# A helical minibinder on the toxin HigB-2

## The surface under the binder

The target is HigB-2 from Bacillota, the toxin of a toxin–antitoxin pair. The binder is an 87-residue helical minibinder. It covers one face of a target helix running from about Val35 to Ser50, together with the chain start at Met1 and two loops, one around Pro57 and Tyr58, the other around Arg70 to Gly72. Phe42 gives this surface a greasy centre. Around it lie charged and polar groups: Lys38, Gln39, Glu45 and Ser50.

Target sequence: MYEIVLYEDIQGNCPIQTFIDELDNKAQHEKNARVQFKQIMFCVEILKGSGTRTGEPYTKHIKEELWELRPGRNRILFFGWRNNTFVLLHAFQKTTRKTPPSEIQKAEREMQDWLNRVGH

Starting binder sequence: RRFSRREIDSLSRALYVVVARDGDDLPVVRRLVRAARRGEDEFRRALREQFRDQFGDDGDRQFDGLIRRFDRDLIVSVLRRLLRLLQ

This is the structural model for those sequences.
């Protein structure tokens, strides 16, 4: 049984919640935003049940503890924490085949921040 | 193949995302269950079309991932459970 937790920085900002709230606001009047919202919800439900064993097209290993969830053209970087939890770090819209190094480096900083403040 | 209760519950919630729309979830689930009674090809075609309708261009990719991961019989059984819950 996997639980999903959203990363929050030291100021309480939650990048995933901000991204989702923006989509949800647009989904009221934009079909593309509604489609994206559903794509994300579908992939998150699959992750909760099957973890990273789903493989592509849902999850992809990036490096070490980092993984990406692949809802449509959006990517959500996450890592496994305390055996039964996934921490969702941030989302971005993919414009290239490979995950940009800057997004990976950002996710590494977010993961380290979480582990330092919340614990291993 | 065996699936944990957690996987089955998550599949149920995932399939609900695919079938739910404003006031139309029950007719969609009924249509899918009827397609399953008619055979494998009819079911796969109907479910794929539902994925395309809800997920656009990503629909085929998401559908292919689902049927690779989960048995047809499990998917159908979950849809039948959703049908009972929605009635």
């Amino acid at each position: 049984m996997y639980e999903i937790v959203l990363y929050e920085d030291i100021q309480g900002n939650c990048p995933i919640q901000t991204f989702i709230d923006e989509l949800d606001n647009k989904a009221q009047h934009e079909k593309n935003a509604r489609v994206q919202f559903k794509q994300i919800m579908f992939c998150v439900e699959i992750l909760k049940g099957s973890g990273t064993r789903t493989g592509e097209p849902y999850t992809k290993h990036i490096k070490e503890e980092l993984w990406e969830l692949r809802p449509g053209r959006n990517r959500i970087l996450f890592f496994g924490w305390r055996n039964n939890t996934f921490v969702l770090l941030h989302a971005f819209q993919k414009t290239t085949r490979k995950t940009p190094p800057s997004e990976i480096q950002k996710a590494e900083r977010e993961m380290q921040d979480w582990l330092n403040r919340v614990g291993h | 193949r065996r699936f944990s209760r957690r996987e089955i519950d998550s599949l149920s919630r995932a399939l609900y995302v695919v079938v739910a729309r404003d006031g139309d979830d029950l007719p969609v689930v009924r249509r899918l269950v009827r397609a399953a009674r008619r055979g494998e090809d009819e079911f796969r075609r109907a479910l794929r079309e539902q994925f395309r309708d809800q997920f656009g261009d990503d629909g085929d990719r998401q559908f292919d991932g689902l049927i690779r991961r989960f048995d047809r019989d499990l998917i159908v059984s979950v849809l039948r459970r959703l049908l009972r819950l929605l009635q």

In the starting design, the binder's helix 1 lies along the target helix, with Ala14, Val17 and Val18 on Phe42. Its helix 3 adds Phe51 and Phe55 to the same patch, and its helix 4 reaches the two loops. Each variant below is built on the reference, meaning the best design so far, which at first is the starting design. Structures and outcomes alike are computed: what is given is a modelled shift in binding, and no experiment stands behind it.

## The end of helix 4 and the middle of helix 1

The first variant carries the replacement F70V. In the reference, the binder's Phe70 lies in the loop after helix 4 and makes only marginal contact with the target's Ile46 and Ser50. In the F70V variant, recognition of the target is predicted to be poorer than in the reference, which stays as it was. Val70 has no steady contact with the target, and the binder's Glu7 loses its hydrogen bond to Ser50, although the binder's Arg69 now packs against Thr54 and Tyr58. The smaller, non-aromatic side chain probably covers too little here.

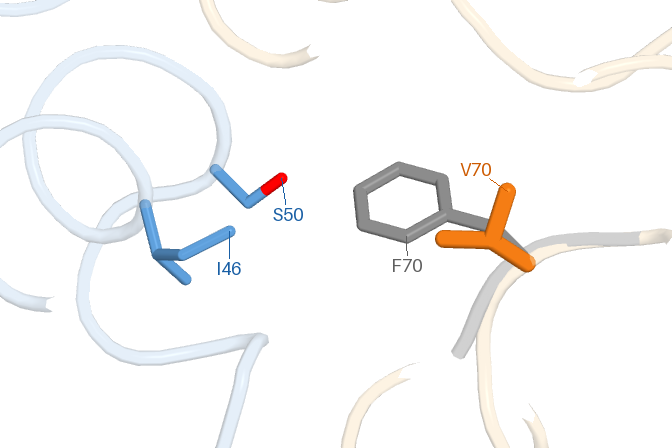
Close-up of F70V, with the old side chain in gray, the new one in orange and the target's Ile46 and Ser50 in blue. The close-ups each come from a single predicted structure, whose polar contacts are dashed; the description keeps to bonds found in a majority of the models.

The next variant is A14L. The binder's Ala14 sits midway along helix 1, against the target's Phe42 and Ile46. Binding-wise, the A14L variant is impaired according to the model, and the reference is retained. Leu14 does touch more, adding Glu45 to the same two residues. Its neighbours lose contacts, however: Glu7 its bond to Ser50, Ser10 its bond to the backbone of Gly49, and Val17 its packing on Lys38. The likely reason is size, with the larger side chain disturbing a close fit.

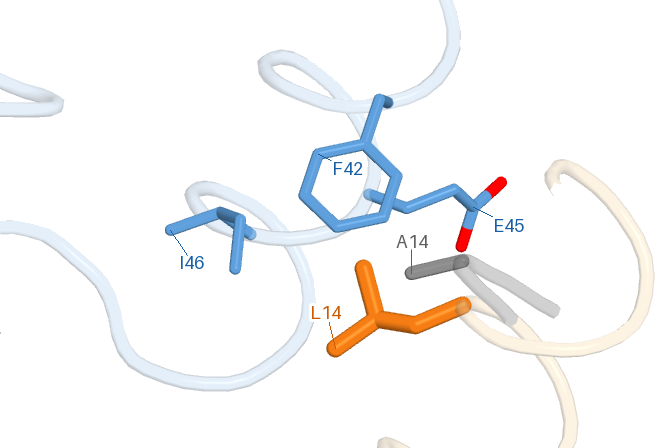
Close-up of A14L, with the target's Phe42, Glu45 and Ile46.

## The aromatic patch and its charged rim

Four replacements come together in the next variant: R13K, F51W, F55Y and R68N. In the reference, the binder's Arg13 forms a salt bridge with Glu45, Phe51 packs on Phe42, and Phe55 packs on Lys38, Gln39 and Phe42 while its backbone bonds to Gln39. Arg68 only grazes Glu56 and Pro57. In this binder, the combination is expected to reduce binding severely, and it is not carried forward. The model gives no reliable placement for the variant, so its new contacts cannot be read, and the loss cannot be assigned to any one of the four.

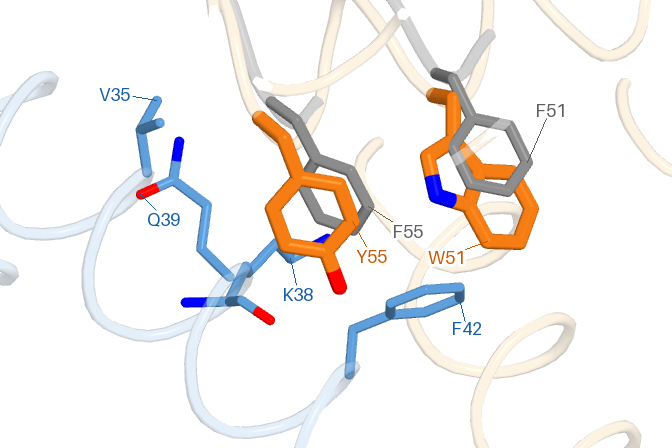
Close-up of F55Y and F51W, the variant laid onto the earlier design's pose, with the target's Val35, Lys38, Gln39 and Phe42.

The following variant pairs V17Q with F55S. The binder's Val17 packs on Lys38, Met41 and Phe42, and its backbone bonds to Lys38; Phe55 makes the contacts just described. V17Q with F55S on the target: a probable impairment, and a large one by prediction. The reference stands. The variant's pose is too uncertain to interpret, but both replacements put polar groups where hydrophobic ones met Phe42, which plausibly weakens the patch.

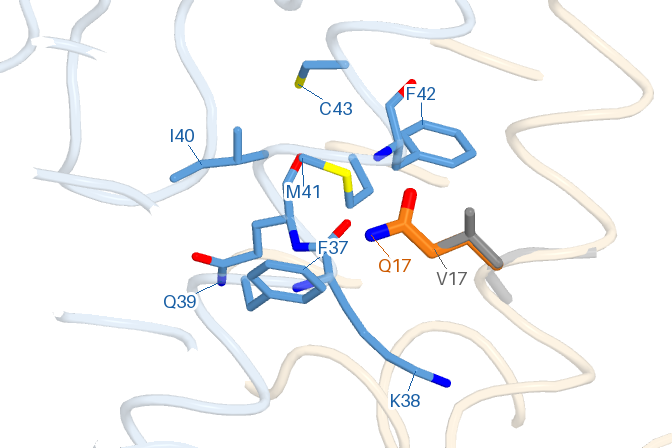
Close-up of V17Q, the variant laid onto the earlier design's pose, with the target's Phe37, Lys38, Gln39, Ile40, Met41, Phe42 and Cys43.

R13N is tested alone. The residue it replaces, the binder's Arg13, packs on the target's Glu45 and pairs with its charge. In the R13N variant, recognition of the target is predicted to be much poorer than in the reference, which is unchanged. No dependable contacts can be listed for Asn13. Asparagine is shorter and uncharged, so it cannot replace the salt bridge, and this may account for part of the loss.

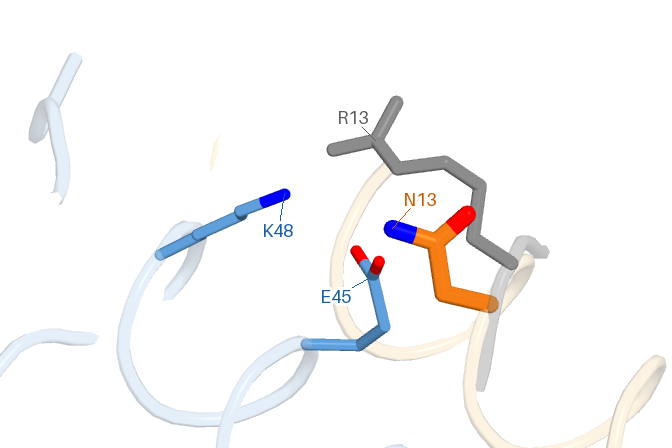
Close-up of R13N, the variant laid onto the earlier design's pose, with the target's Glu45 and Lys48.

The next variant joins F55Q to L66N. Phe55 belongs to the aromatic patch, while the binder's Leu66, on helix 4, bonds to the target's Tyr58 through its backbone. Binding-wise, the pair is heavily impaired in the prediction, and the reference remains in place. The modelled complex is not settled enough to show what Gln55 and Asn66 touch. Both changes trade a hydrophobic side chain for a polar one, a likely cost, though the two effects cannot be separated.

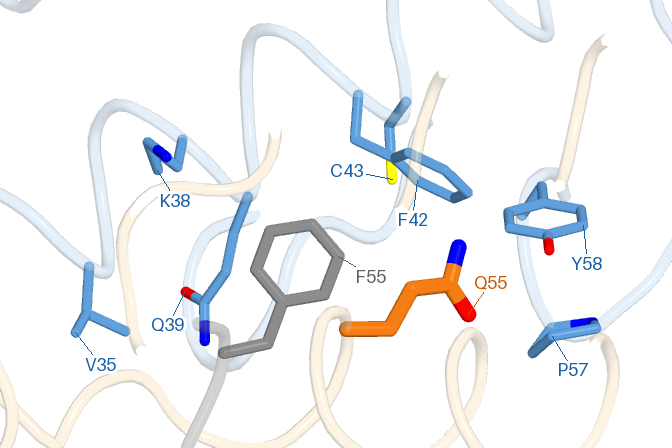
Close-up of F55Q, the variant laid onto the earlier design's pose, with the target's Val35, Lys38, Gln39, Phe42, Cys43, Pro57 and Tyr58.

## Gly49, Lys38 and the chain start

Here S10G is combined with Q54E. The binder's Ser10 hydrogen-bonds to the backbone of Glu45 and Gly49, and Gln54, on helix 3, hydrogen-bonds to Lys38. In this binder, S10G with Q54E is predicted to boost binding, and the variant becomes the new reference. Gly10 only brushes Met1, Glu45 and Gly49, whereas Glu54 forms salt bridges with Arg34 and Lys38. Arg68 gains a bond to the backbone of Glu56. Meanwhile Arg13 loses its salt bridge with Glu45 and lies near the like-charged Lys48, and Glu7 loses its bond to Ser50. An acid facing two basic residues is a reasonable explanation, but the share of each replacement is unknown.

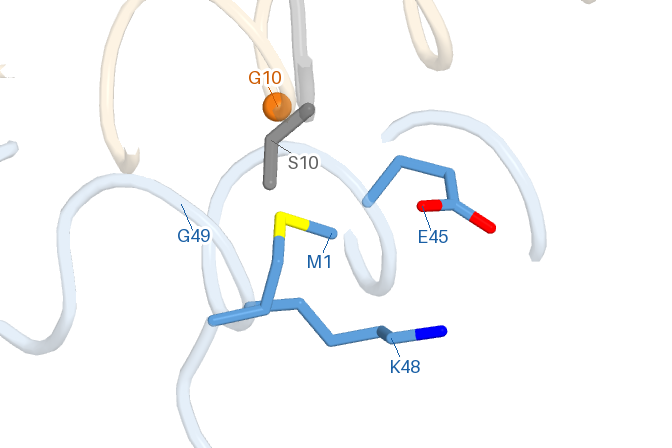
Close-up of S10G, with the target's Met1, Glu45, Lys48 and Gly49.

The next variant holds V17F and L66K. Val17 still packs on Lys38, Met41 and Phe42, and the backbone of Leu66 still bonds to Tyr58. V17F with L66K on the target: a probable impairment, predicted to be large, so the reference does not change. The new side chains have no trustworthy placement. Phe17 is bulkier and Lys66 brings a charge; either could be harmful, and the pair does not show which is.

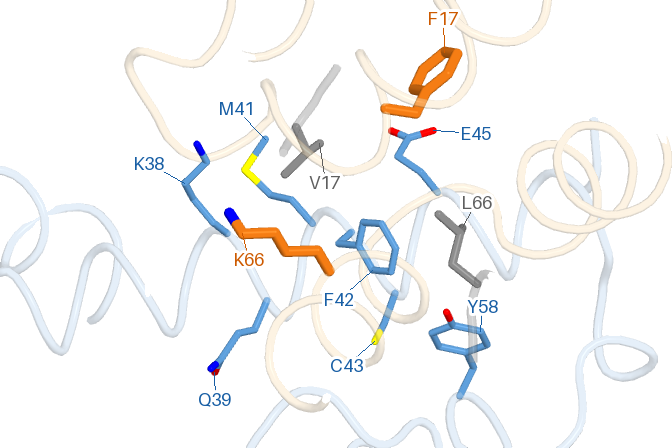
Close-up of V17F and L66K, the variant laid onto the earlier design's pose, with the target's Lys38, Gln39, Met41, Phe42, Cys43, Glu45 and Tyr58.

R6S is a single replacement near the start of helix 1. In the reference, the binder's Arg6 packs on Met1, Tyr2 and Gly49 and hydrogen-bonds to Tyr2. In the R6S variant, recognition of the target is predicted to improve over the reference, and Ser6 is carried forward. Ser6 packs on Met1 and hydrogen-bonds to the backbone of Gly49, while the backbone of Glu7 also pairs with that of Gly49. Glu54 gives up its salt bridge with Arg34 but keeps the one with Lys38. A small polar side chain probably suits close contact with the target's backbone here.

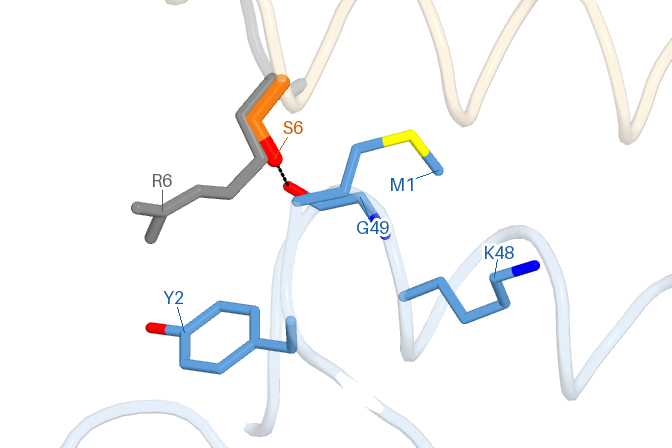
Close-up of R6S, with the target's Met1, Tyr2, Lys48 and Gly49.

## Helix 1 and helix 4 at the two edges

Four replacements make up the next variant: E7M, G10R, D58T and G65A. The binder's Glu7 pairs with the backbone of Gly49 and packs on Ser50; Gly10 lies lightly near Met1, Glu45 and Gly49; Asp58 packs on Gly72 and bonds to its backbone; Gly65 skims Pro57 and Tyr58. Binding-wise, this variant is strongly impaired in the model, and the reference is kept. Its contacts cannot be resolved. Two acids are lost and two glycines enlarged, and nothing here separates their effects.

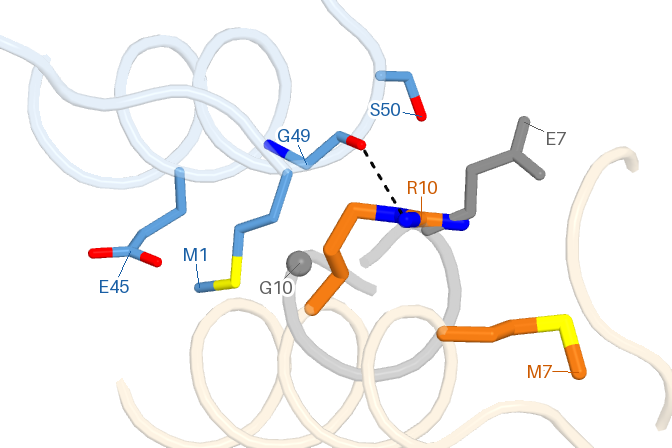
Close-up of G10R and E7M, with the target's Met1, Glu45, Gly49 and Ser50.

A14L returns, now with R69S. Ala14 still packs on Phe42 and Ile46, and the binder's Arg69 packs on Thr54. In this binder, the pair is predicted to reduce binding greatly, and neither replacement is adopted. No firm contacts emerge for Leu14 or Ser69. The earlier A14L variant suggests that added bulk at position 14 contributes; the part played by the shorter Ser69 is unclear.

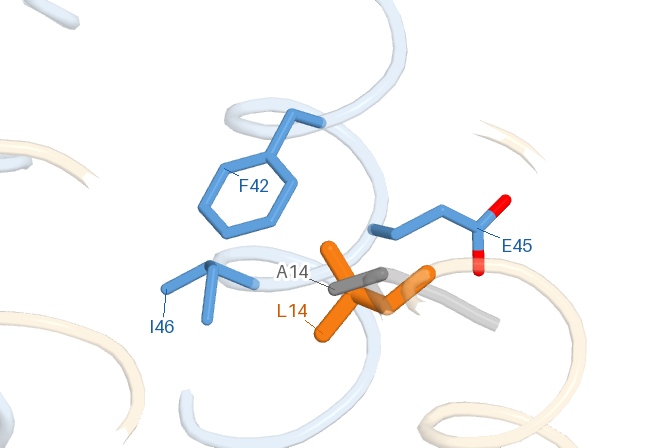
Close-up of A14L, with the target's Phe42, Glu45 and Ile46.

The next variant combines F51Y and D58K. Phe51 packs on Phe42, and Asp58 holds the backbone of Gly72. F51Y with D58K on the target: a probable impairment, again a large one by prediction, leaving the reference as it was. The new contacts remain undetermined. Lys58 reverses the charge beside a target loop that contains Arg70 and Arg73, so repulsion is a plausible factor, though Tyr51 may also matter.

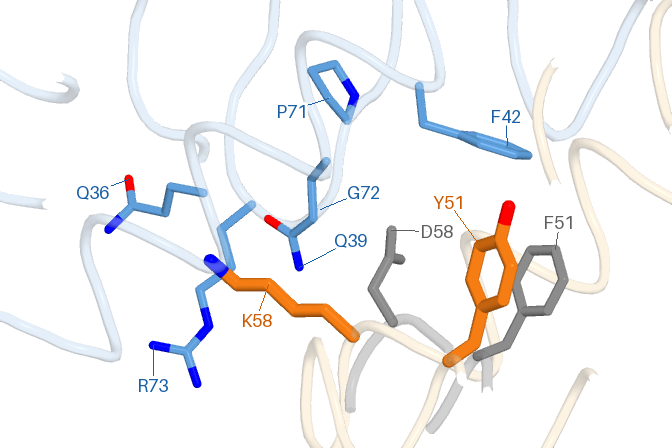
Close-up of D58K and F51Y, the variant laid onto the earlier design's pose, with the target's Gln36, Gln39, Phe42, Pro71, Gly72 and Arg73.

E7Y and R13A come next. Glu7 meets Gly49 and Ser50 as before, while Arg13 packs on Met1 and Glu45, close to Lys48. In the E7Y and R13A variant, recognition of the target is predicted to be far poorer than in the reference, which is retained. The model does not place Tyr7 or Ala13 with confidence. The R13N variant already hints that this arginine is hard to replace, and alanine removes most of its reach as well as its charge.

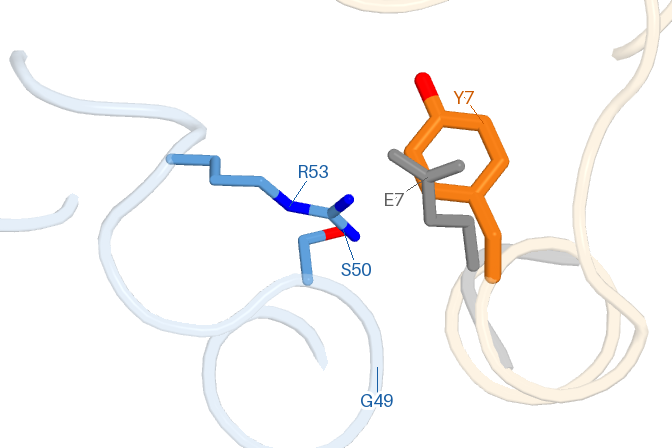
Close-up of E7Y, with the target's Gly49, Ser50 and Arg53.

The following variant pairs D58S with L66N. Asp58 bonds to the backbone of Gly72, and Leu66 bonds to Tyr58 through its own backbone. Binding-wise, the pair is predicted to be badly impaired, and the reference holds. Neither Ser58 nor Asn66 has a clear position. Serine lacks aspartate's charge, a possible cause, but the recorded contact of Leu66 does not explain why its side chain would matter.

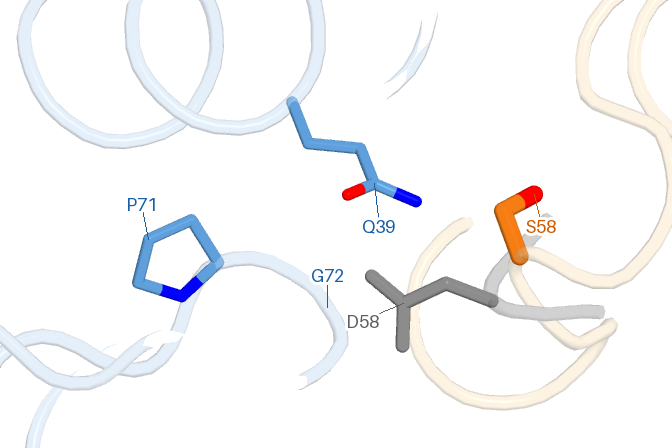
Close-up of D58S, the variant laid onto the earlier design's pose, with the target's Gln39, Pro71 and Gly72.

## From Phe42 to the Tyr58 loop

This variant brings V18L, Q50T, Q62W and R69Y together. The binder's Val18 packs on Phe42, Gln50 has no steady contact, Gln62 packs on Phe42 and Tyr58 with a backbone bond to Tyr58, and Arg69 packs on Thr54. In this binder, the combination is predicted to boost binding, and it becomes the reference. Trp62 keeps the backbone bond and spreads over Gln39, Phe42, Cys43, Pro57, Tyr58 and Pro71. Leu18 stays on Phe42 and adds a backbone bond to Lys38; Tyr69 packs on Arg53 and Thr54 and hydrogen-bonds to Arg53; Thr50 still touches nothing steadily. Glu7 gains a salt bridge with Arg53 and a bond to Ser50. Asp58 exchanges Gly72 for Gln39, and Phe55 loses its backbone bond. The broad aromatic surface of Trp62 is a likely contributor, not a proven one.

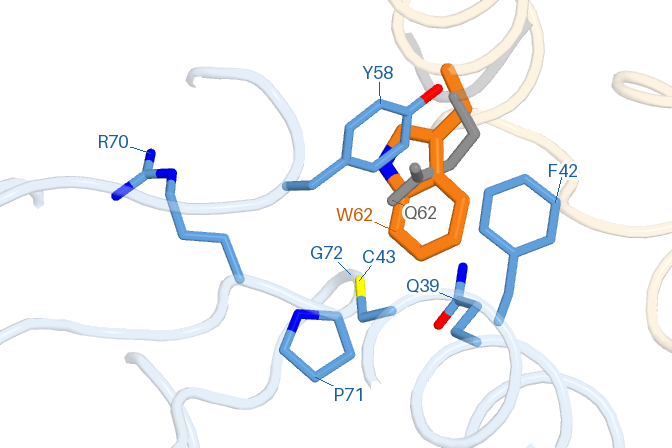
Close-up of Q62W, with the target's Gln39, Phe42, Cys43, Tyr58, Arg70, Pro71 and Gly72.

A14W and G65E form the next variant. Ala14 packs on Phe42 and Ile46, and Gly65 lies lightly against Pro57 and Tyr58. A14W with G65E on the target: a probable impairment, predicted to be large, and the reference stays. The contacts of Trp14 and Glu65 cannot be established. Tryptophan is much larger than alanine, so crowding is a fair inference, but Glu65 may share the blame.

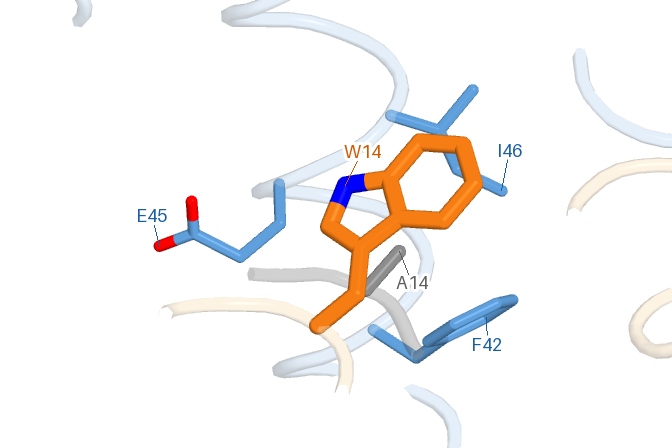
Close-up of A14W, with the target's Phe42, Glu45 and Ile46.

## The complete interface

The best design overall is the variant that introduced Trp62 and Tyr69, which also carries Ser6, Gly10, Leu18, Thr50 and Glu54. Its predicted binding is far better than that of the starting design.

Final binder sequence: RRFSRSEIDGLSRALYVLVARDGDDLPVVRRLVRAARRGEDEFRRALRETFRDEFGDDGDRWFDGLIRYFDRDLIVSVLRRLLRLLQ

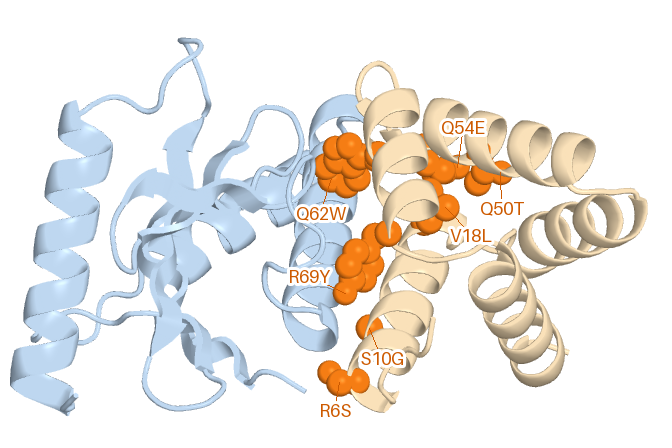
The whole final complex, with the target in pale blue, the binder in pale orange and the side chains that differ from the start as orange spheres.

## What this target wants from a binder

The predictions favor a hydrophobic core over the target's Phe42. Binder positions 17, 18, 51, 55 and 62 supply it, with aliphatic side chains at 17 and 18, phenylalanine at 51 and 55, and a broad aromatic at 62. Every variant that alters 17, 51 or 55 fares far worse, but always with a second replacement present. Position 14 should stay small: leucine alone is unfavorable, and both larger side chains fail in combinations. Leu66 is also best kept, since asparagine and lysine there appear only in poor variants, never alone.

Charge matters around this core. An acid at 54 suits Lys38, and one at 7 can meet Ser50 and Arg53. Aspartate at 58 is favored over threonine, lysine or serine, though none of these is tested alone. Arg13 is worth keeping, as asparagine alone is costly; yet its salt bridge with Glu45 is absent from the best design, so that bond cannot be the whole explanation.

At the edges, a small serine at 6 suits Met1 and Gly49, and glycine is tolerated at 10. Tyrosine at 69 reaches Arg53 and Thr54, and phenylalanine at 70 is preferred to valine. The predictions advise against bulk at 14, polar side chains in the Phe42 patch and a positive charge at 58.